User: The target is a DUF6678 family protein from Vibrio.

Target sequence: MLSVMNKTKWNELRLKMSELEVHSPKWRTKDIESGHISEWDGDWYYHLELGGFRCIEWVELKTKGSIHHELIRVELQKINLPGNEIKNGFRVYGYIADGQFVDYV

Starting nanobody, numbered sequentially along the chain: QVQLVESGGGLVQAGGSLRLSCAASGSTFRIDLMGWYRQAPGKQRDFLAVITLLLLPPYADSVKGRFTISRDNAKNTAYLQMNSLKVEDTAVYYCAAEDEDEDPYDYWGQGTQVTVSS

The two are predicted to dock like this:
């Protein structure tokens, strides 16, 4: 697995999403060591950084309607994160497999 | 139910300005997000801007600095001020709104034509 994020980018994402207040998307993470996928969480500011960022294989963001989805897309684009669109949301990668291509959101 | 009606479209010369309005009626007390989109012939519908009650509005890169979204919550109306119009801005412009429900419904206007001539 190749690391494609750093602490600065993770904090940019964390703080940007928390600034959206009631419009912040719920998120969940996959742990790179255990493969465990967390429950959906609404707290970007305190909860995302618990345990640090090094174990995050990816974070998924859940969007509601199409307008909310575009709001989140534009805010993610300001950060320029390794990730892609998924059904009703986005996935931002902390790590990718060797030889995997990933676009930026 | 919410209905959206766009107005203010028309023919304008390149470099000119237009102000679009989107009046929302019906059960508007639940409307949280309002946005503007456009669709040129043969193209996909493009996002332009979204406005919330509190946040600075984000814009698509193609219109940043030229277009400004605003809202008058007392009138349940969103506006799109379009300056420095270019021929490539020619499209049908759609207003959209999203309620604050947990599983929100998206409401769309019927669109207003904007034609920019060189």
């Amino acid at each position: 697995m190749l690391s494609v994020m750093n602490k600065t980018k993770w904090n940019e994402l964390r703080l940007k999403m928390s600034e959206l207040e009631v419009h912040s998307p719920k998120w969940r993470t996959k742990d790179i060591e255990s493969g465990h996928i967390s429950e959906w969480d609404g707290d970007w500011y305190y909860h995302l950084e618990l345990g640090g960022f090094r174990c995050i294989e990816w974070v998924e963001l859940k969007t509601k309607g199409s307008i909310h989805h575009e709001l989140i897309r534009v805010e993610l684009q300001k950060i320029n994160l390794p990730g892609n669109e998924i059904k009703n949301g986005f996935r931002v990668y902390g790590y990718i497999a060797d030889g995997q291509f990933v676009d930026y959101v | 139910q919410v209905q959206l009606v766009e107005s203010g479209g028309g023919l304008v010369q390149a470099g000119g300005s237009l102000r679009l309005s989107c009046a929302a009626s019906g059960s508007t007390f639940r409307i949280d997000l309002m946005g503007w989109y456009r669709q040129a012939p043969g193209k996909q519908r493009d996002f332009l801007a979204v406005i919330t009650l509190l946040l600075l509005p984000p814009y698509a890169d193609s219109v940043k600095g030229r277009f400004t979204i605003s809202r008058d919550n007392a009138k349940n109306t969103a506006y799109l001020q379009m300056n420095s119009l270019k021929v490539e801005d020619t499209a049908v412009y759609y207003c959209a709104a999203e309620d604050e429900d947990e599983d929100p419904y998206d409401y769309w206007g019927q669109g207003t034509q904007v034609t920019v001539s060189s």

Expert: Every structure and effect on binding here is a computational prediction, not a measurement.

User: Would L33S with E98N hurt how the nanobody sticks?

Expert: Yes, it's predicted to hurt badly. The binder's Leu33 in CDR1 rests against the target's His23, Ile67 and His68, while Glu98 in CDR3 hydrogen-bonds to the target's backbone from Ser66 to His68. The shorter replacements may not reach, but the variant can't be placed reliably.

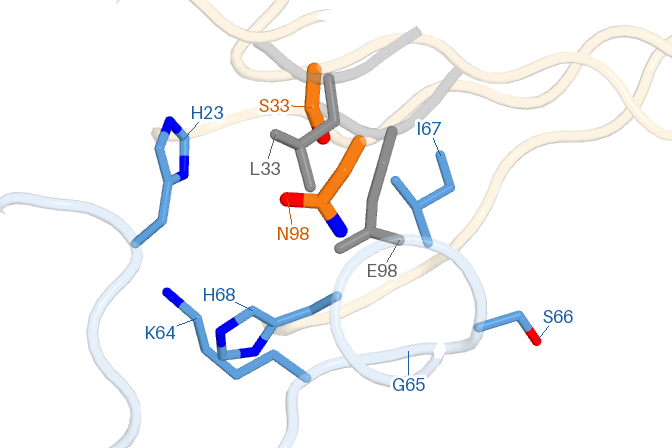
E98N and L33S near the target's His23 and Lys64 to His68, with old side chains gray, new ones orange and target residues blue. Each close-up shows one of several predicted models, with close polar atoms joined by dashes; the text follows the consensus of the predictions, so the two can differ.

User: Is P58T with A96R bad news for binding?

Expert: No, the prediction is neutral. In CDR2, Thr58 keeps proline's contact with the target's Val74 but loses Leu71. In CDR3, Arg96 touches the target's Ile67, as alanine does, and adds a hydrogen bond to Ser66. Losses elsewhere, including the binder's Asp106 bond to Ser66's backbone, may cancel that gain.

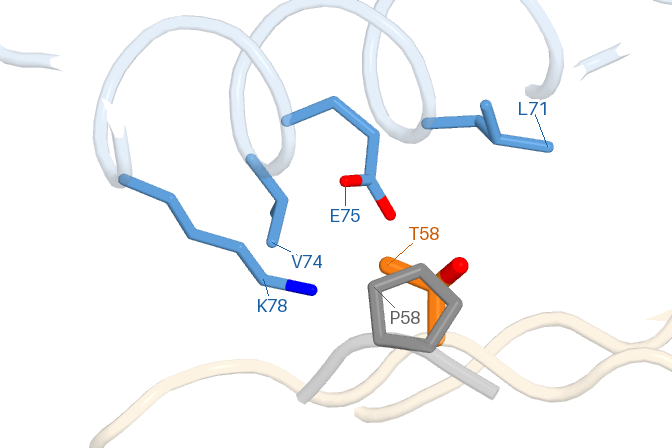
P58T beside the target's Leu71, Val74, Glu75 and Lys78.

User: Is P104E with D106N likely to strengthen binding?

Expert: No, it probably weakens it. In CDR3, Pro104 leans on the target's Lys64 and Asp106 hydrogen-bonds to Ser66. That serine begins a helix, where negative charge is generally welcome, so neutral asparagine may suit it less. The new arrangement is uncertain.

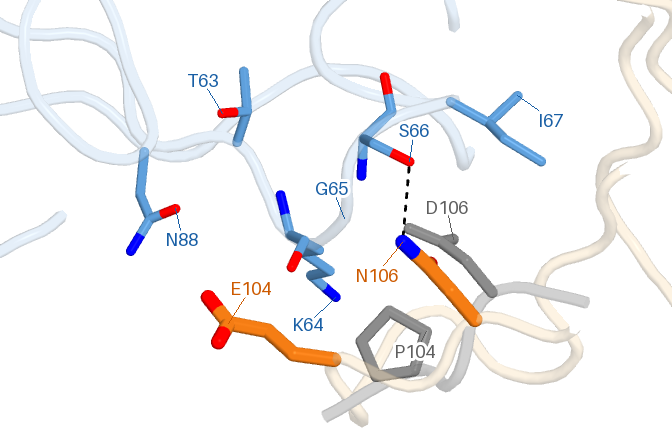
D106N and P104E near the target's Thr63 to Ile67 and Asn88.

User: Would E98Y with D106Y outcompete the best design so far?

Expert: No, it's predicted to lose heavily. Both acids that bond to the start of the target's helix become bulky rings, which may not fit there. No dependable binding position emerges.

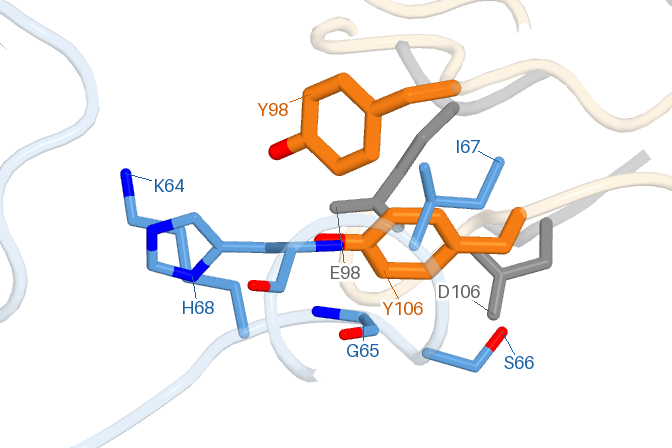
E98Y and D106Y laid onto the earlier design's pose, beside the target's Lys64 to His68.

User: Would L33D with Y59V hurt binding?

Expert: Yes, the predicted damage is large, and the docking is unresolved. Tyr59 in CDR2 only grazes the target's Val74, so the likelier cause is putting a charge where Leu33 covers the target's hydrophobic Ile67.

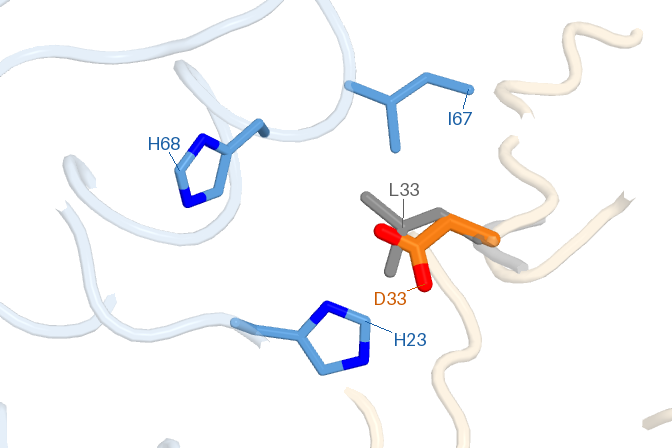
L33D beside the target's His23, Ile67 and His68.

User: Is E98D with E102L bad news?

Expert: Yes, predicted binding suffers. Asp98 still touches the target's Ile67 and bonds to His68's backbone, but loses the bonds to Ser66 and Ile67, plausibly through shorter reach. In CDR3, Leu102 gives up glutamate's faint contact with the target's Lys64, and the binder's Pro104 also leaves that lysine.

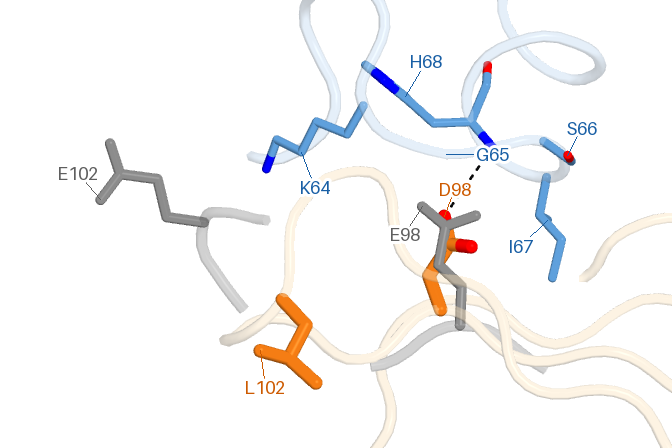
E98D and E102L near the target's Lys64 to His68.

User: Is D32N with Y59M likely to strengthen binding?

Expert: No, it's probably neutral. In CDR1, Asn32 sits more firmly on the target's His23 than aspartate does, and the binder's Leu54 gains contact with the target's Glu21, without evident benefit. Met59, like tyrosine, only skims the target's Val74.

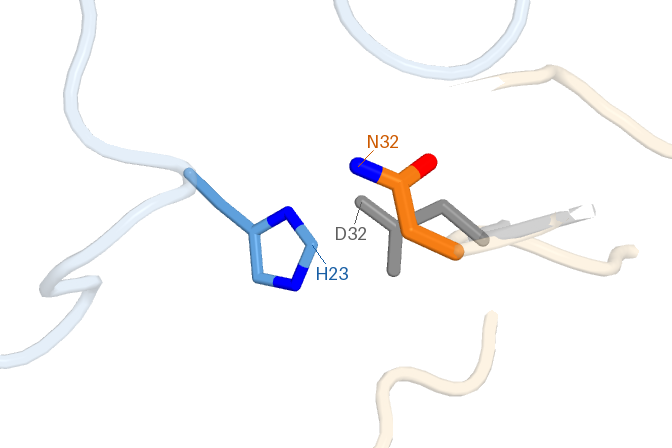
D32N beside the target's His23.

User: Would E98K with D106S outcompete the best design so far?

Expert: No, it's expected to fall far behind, with no trustworthy placement. Both acids bonding around the target's Ser66 are gone, and lysine brings positive charge toward the helix's partly positive end, a likely mismatch.

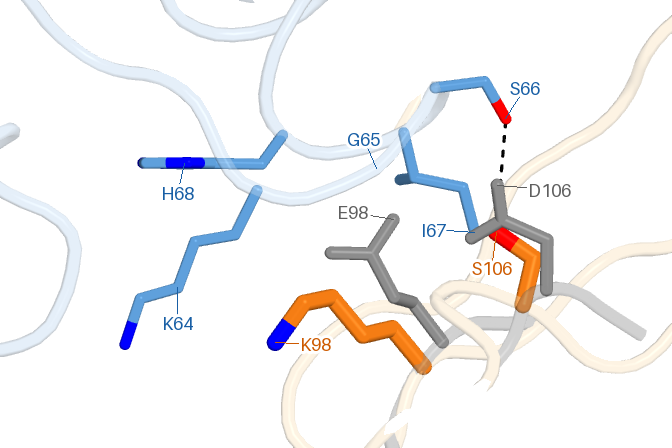
E98K and D106S near the target's Lys64 to His68.

User: Would L33I with P104Q hurt?

Expert: Yes, it's predicted to. Ile33 keeps the target's Ile67 but loses His23 and His68, suggesting that shape matters as well as hydrophobicity. Gln104 only brushes the target's Lys64, and the binder's Val50 loses the target's Leu71.

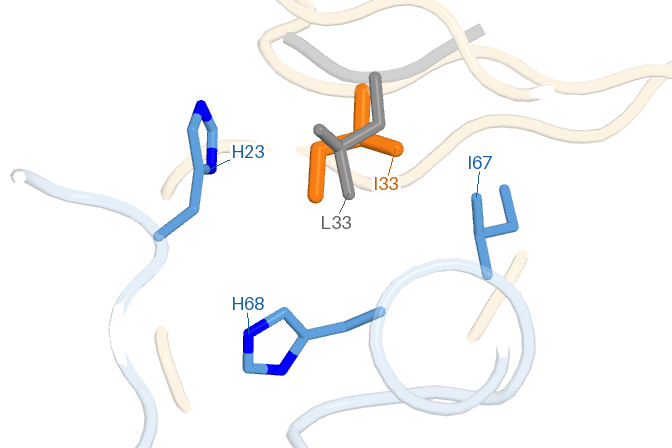
L33I beside the target's His23, Ile67 and His68.

User: Is E98Y with P104Q bad news?

Expert: Yes, computed binding drops, and the complex is poorly defined. Tyrosine may be unable to reproduce Glu98's bonds to the target's backbone, while glutamine removes the proline ring that meets the target's Lys64.

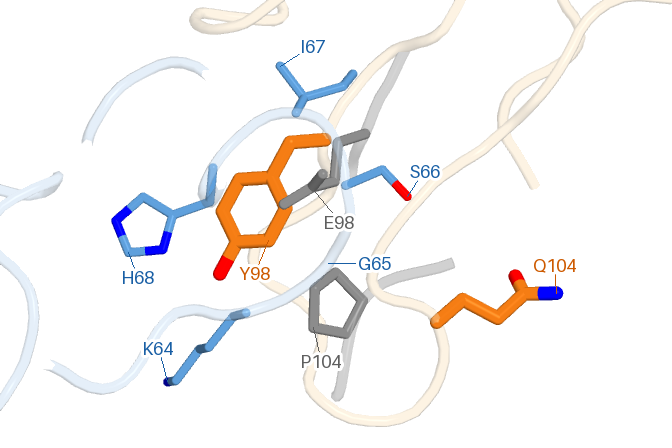
E98Y and P104Q near the target's Lys64 to His68.

User: Is L33F with D101R likely to strengthen binding?

Expert: No, it probably weakens it. Phenylalanine may crowd Leu33's niche among the target's His23, Ile67 and His68. In CDR3, arginine could repel the target's Lys64, which Asp101 just grazes. Without a reliable structure, both ideas are tentative.

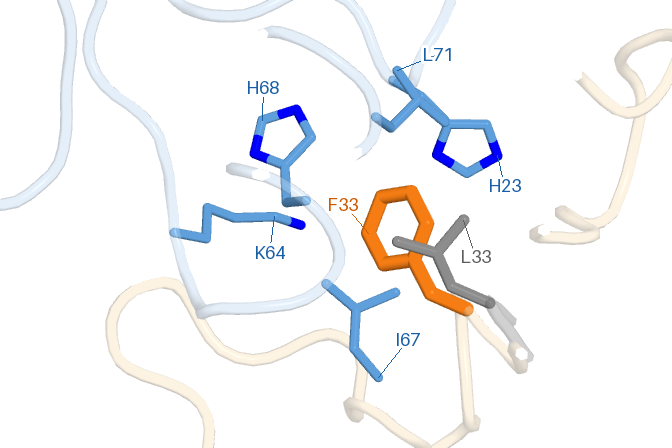
L33F near the target's His23, Lys64, Ile67, His68 and Leu71.

User: Would A96I with D106T outcompete the best design so far?

Expert: No, plausibly it would lose, and its position is unclear. Threonine may not replace Asp106's bonds to the target's Ser66. Ile96 adds bulk beside the target's Ile67, but arginine is tolerated there, so size alone is a poor explanation.

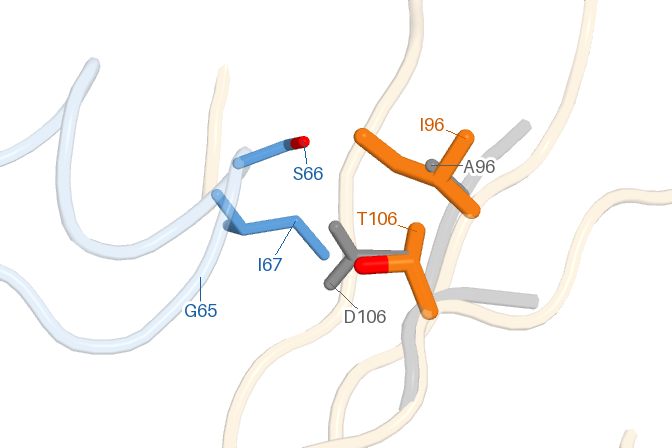
D106T and A96I beside the target's Gly65, Ser66 and Ile67.

User: Would A96S with E98P hurt?

Expert: Yes, it's predicted to hurt. Serine makes Ala96's contact point with the target's Ile67 polar, and proline's side chain cannot supply Glu98's hydrogen bonds. Either could matter, as the variant has no clear docking.

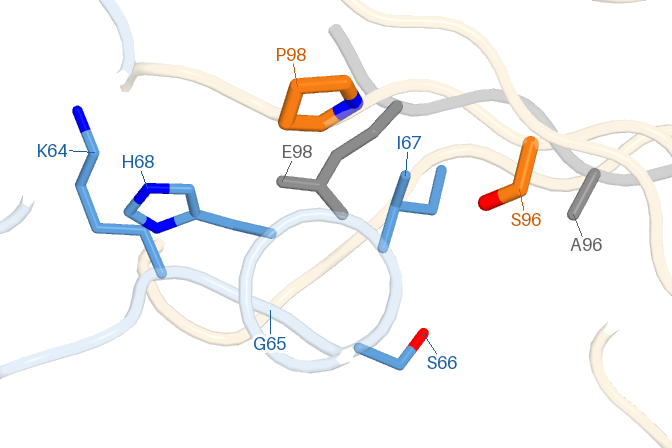
E98P and A96S near the target's Lys64 to His68.

User: Is P58A with D101L bad news?

Expert: No, good news: predicted binding rises sharply. Ala58 keeps the target's Val74 but loses Leu71. Leu101, like aspartate, hardly reaches the target's Lys64, and the binder's Leu55 leaves the target's Leu20. These contacts don't explain the gain, and neither mutation can be credited alone. Both carry forward in the best design so far.

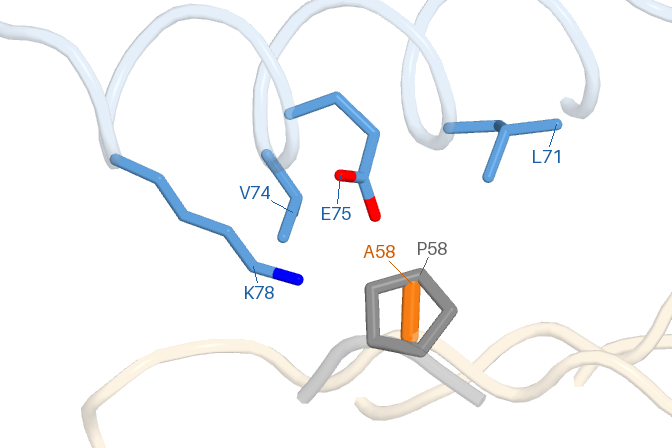
P58A beside the target's Leu71, Val74, Glu75 and Lys78.

User: Is L53I with P104D likely to strengthen binding?

Expert: No, it's probably neutral. In CDR2, Ile53 meets the target's His23 more fully than leucine, while Asp104 loosens proline's contact with the target's Lys64 and Gly65. The binder's Asp99 gains a backbone hydrogen bond to Lys64, but its Asp32 loses one to His23, so the changes may balance.

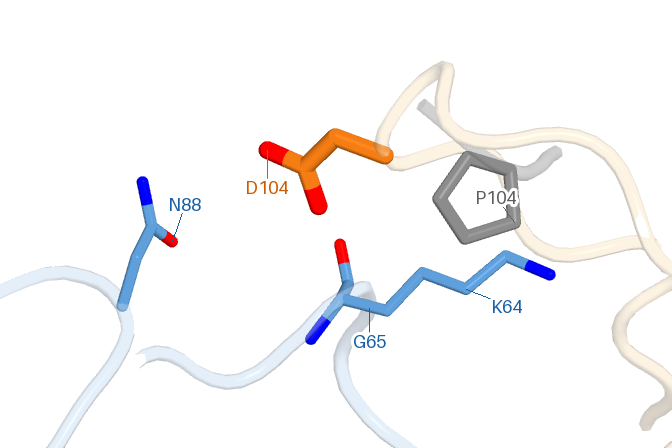
P104D near the target's Lys64, Gly65 and Asn88.

User: Would D32L with E98Q outcompete the best design so far?

Expert: Yes, plausibly it would. Leu32 gives up aspartate's hydrogen bond to the target's His23. Gln98 trades glutamate's bonds along the target's Gly65 to His68 backbone for one to Lys64's backbone. Meanwhile, the binder's framework Tyr37 gains hydrogen bonds to Ser66 and Ile67, perhaps taking over at the helix's start. The mutations' separate effects are unknown, and both join the best design so far.

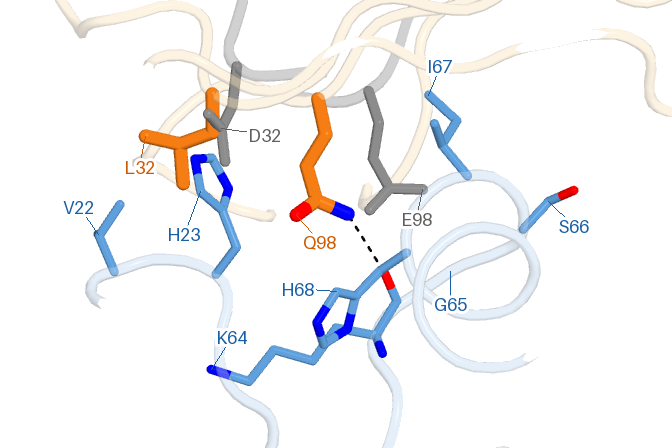
E98Q and D32L near the target's Val22, His23 and Lys64 to His68.

User: Would Y59V with A96P hurt?

Expert: Yes, it's predicted to. Val59 still grazes the target's Val74, and Pro96 still touches Ile67. Despite some new contacts nearby, the binder's Tyr37 loses its bonds to Ser66's side chain and Ile67's backbone, and its Val50 loses Ile67. Proline may be distorting the base of CDR3.

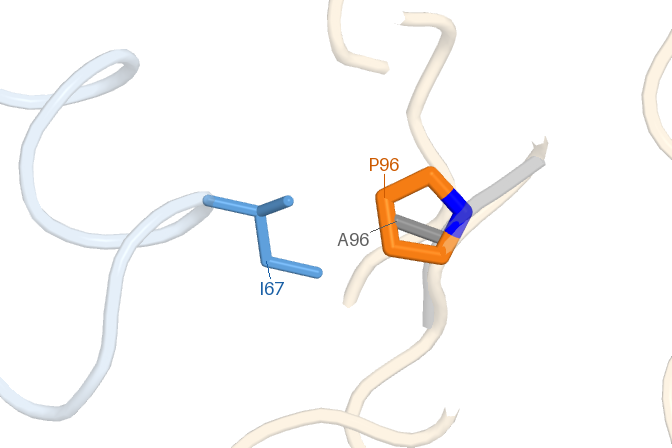
A96P beside the target's Ile67.

User: Which design is best overall?

Expert: The one carrying D32L, P58A, E98Q and D101L, which is predicted to bind far better than the starting nanobody.

Final sequence: QVQLVESGGGLVQAGGSLRLSCAASGSTFRILLMGWYRQAPGKQRDFLAVITLLLLPAYADSVKGRFTISRDNAKNTAYLQMNSLKVEDTAVYYCAAQDELEDPYDYWGQGTQVTVSS

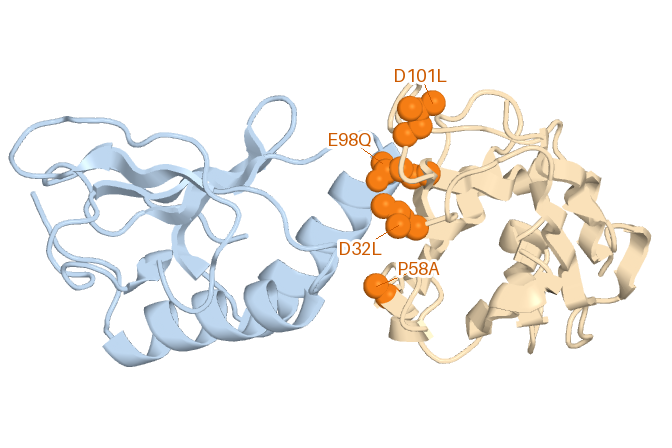
The final complex, with the target pale blue, the binder pale orange and side chains that differ from the start as orange spheres.

User: What does this target want from a binder?

Expert: The predictions favor hydrophobic cover for the target's Ile67, Leu71 and Val74, supplied by the binder's Leu33, Val50, Ala96 and Ala58. They also favor hydrogen-bond partners where that helix begins: the binder's Tyr37 and Asp106 at the target's Ser66 and Ile67, and Gln98 at Lys64's backbone. The binder's Glu102 forms a salt bridge with that lysine.

Position 98 seems to need a long, flexible acid or amide, so it can do without charge. Shorter residues, tyrosine, lysine and proline there all appear in weaker predicted binders, as does proline at 96. Positions 32, 58 and 104 look more tolerant. Every mutation was paired with another, so individual effects remain inferences, but avoid replacing Leu33 or Asp106: every variant that does so is predicted to bind worse.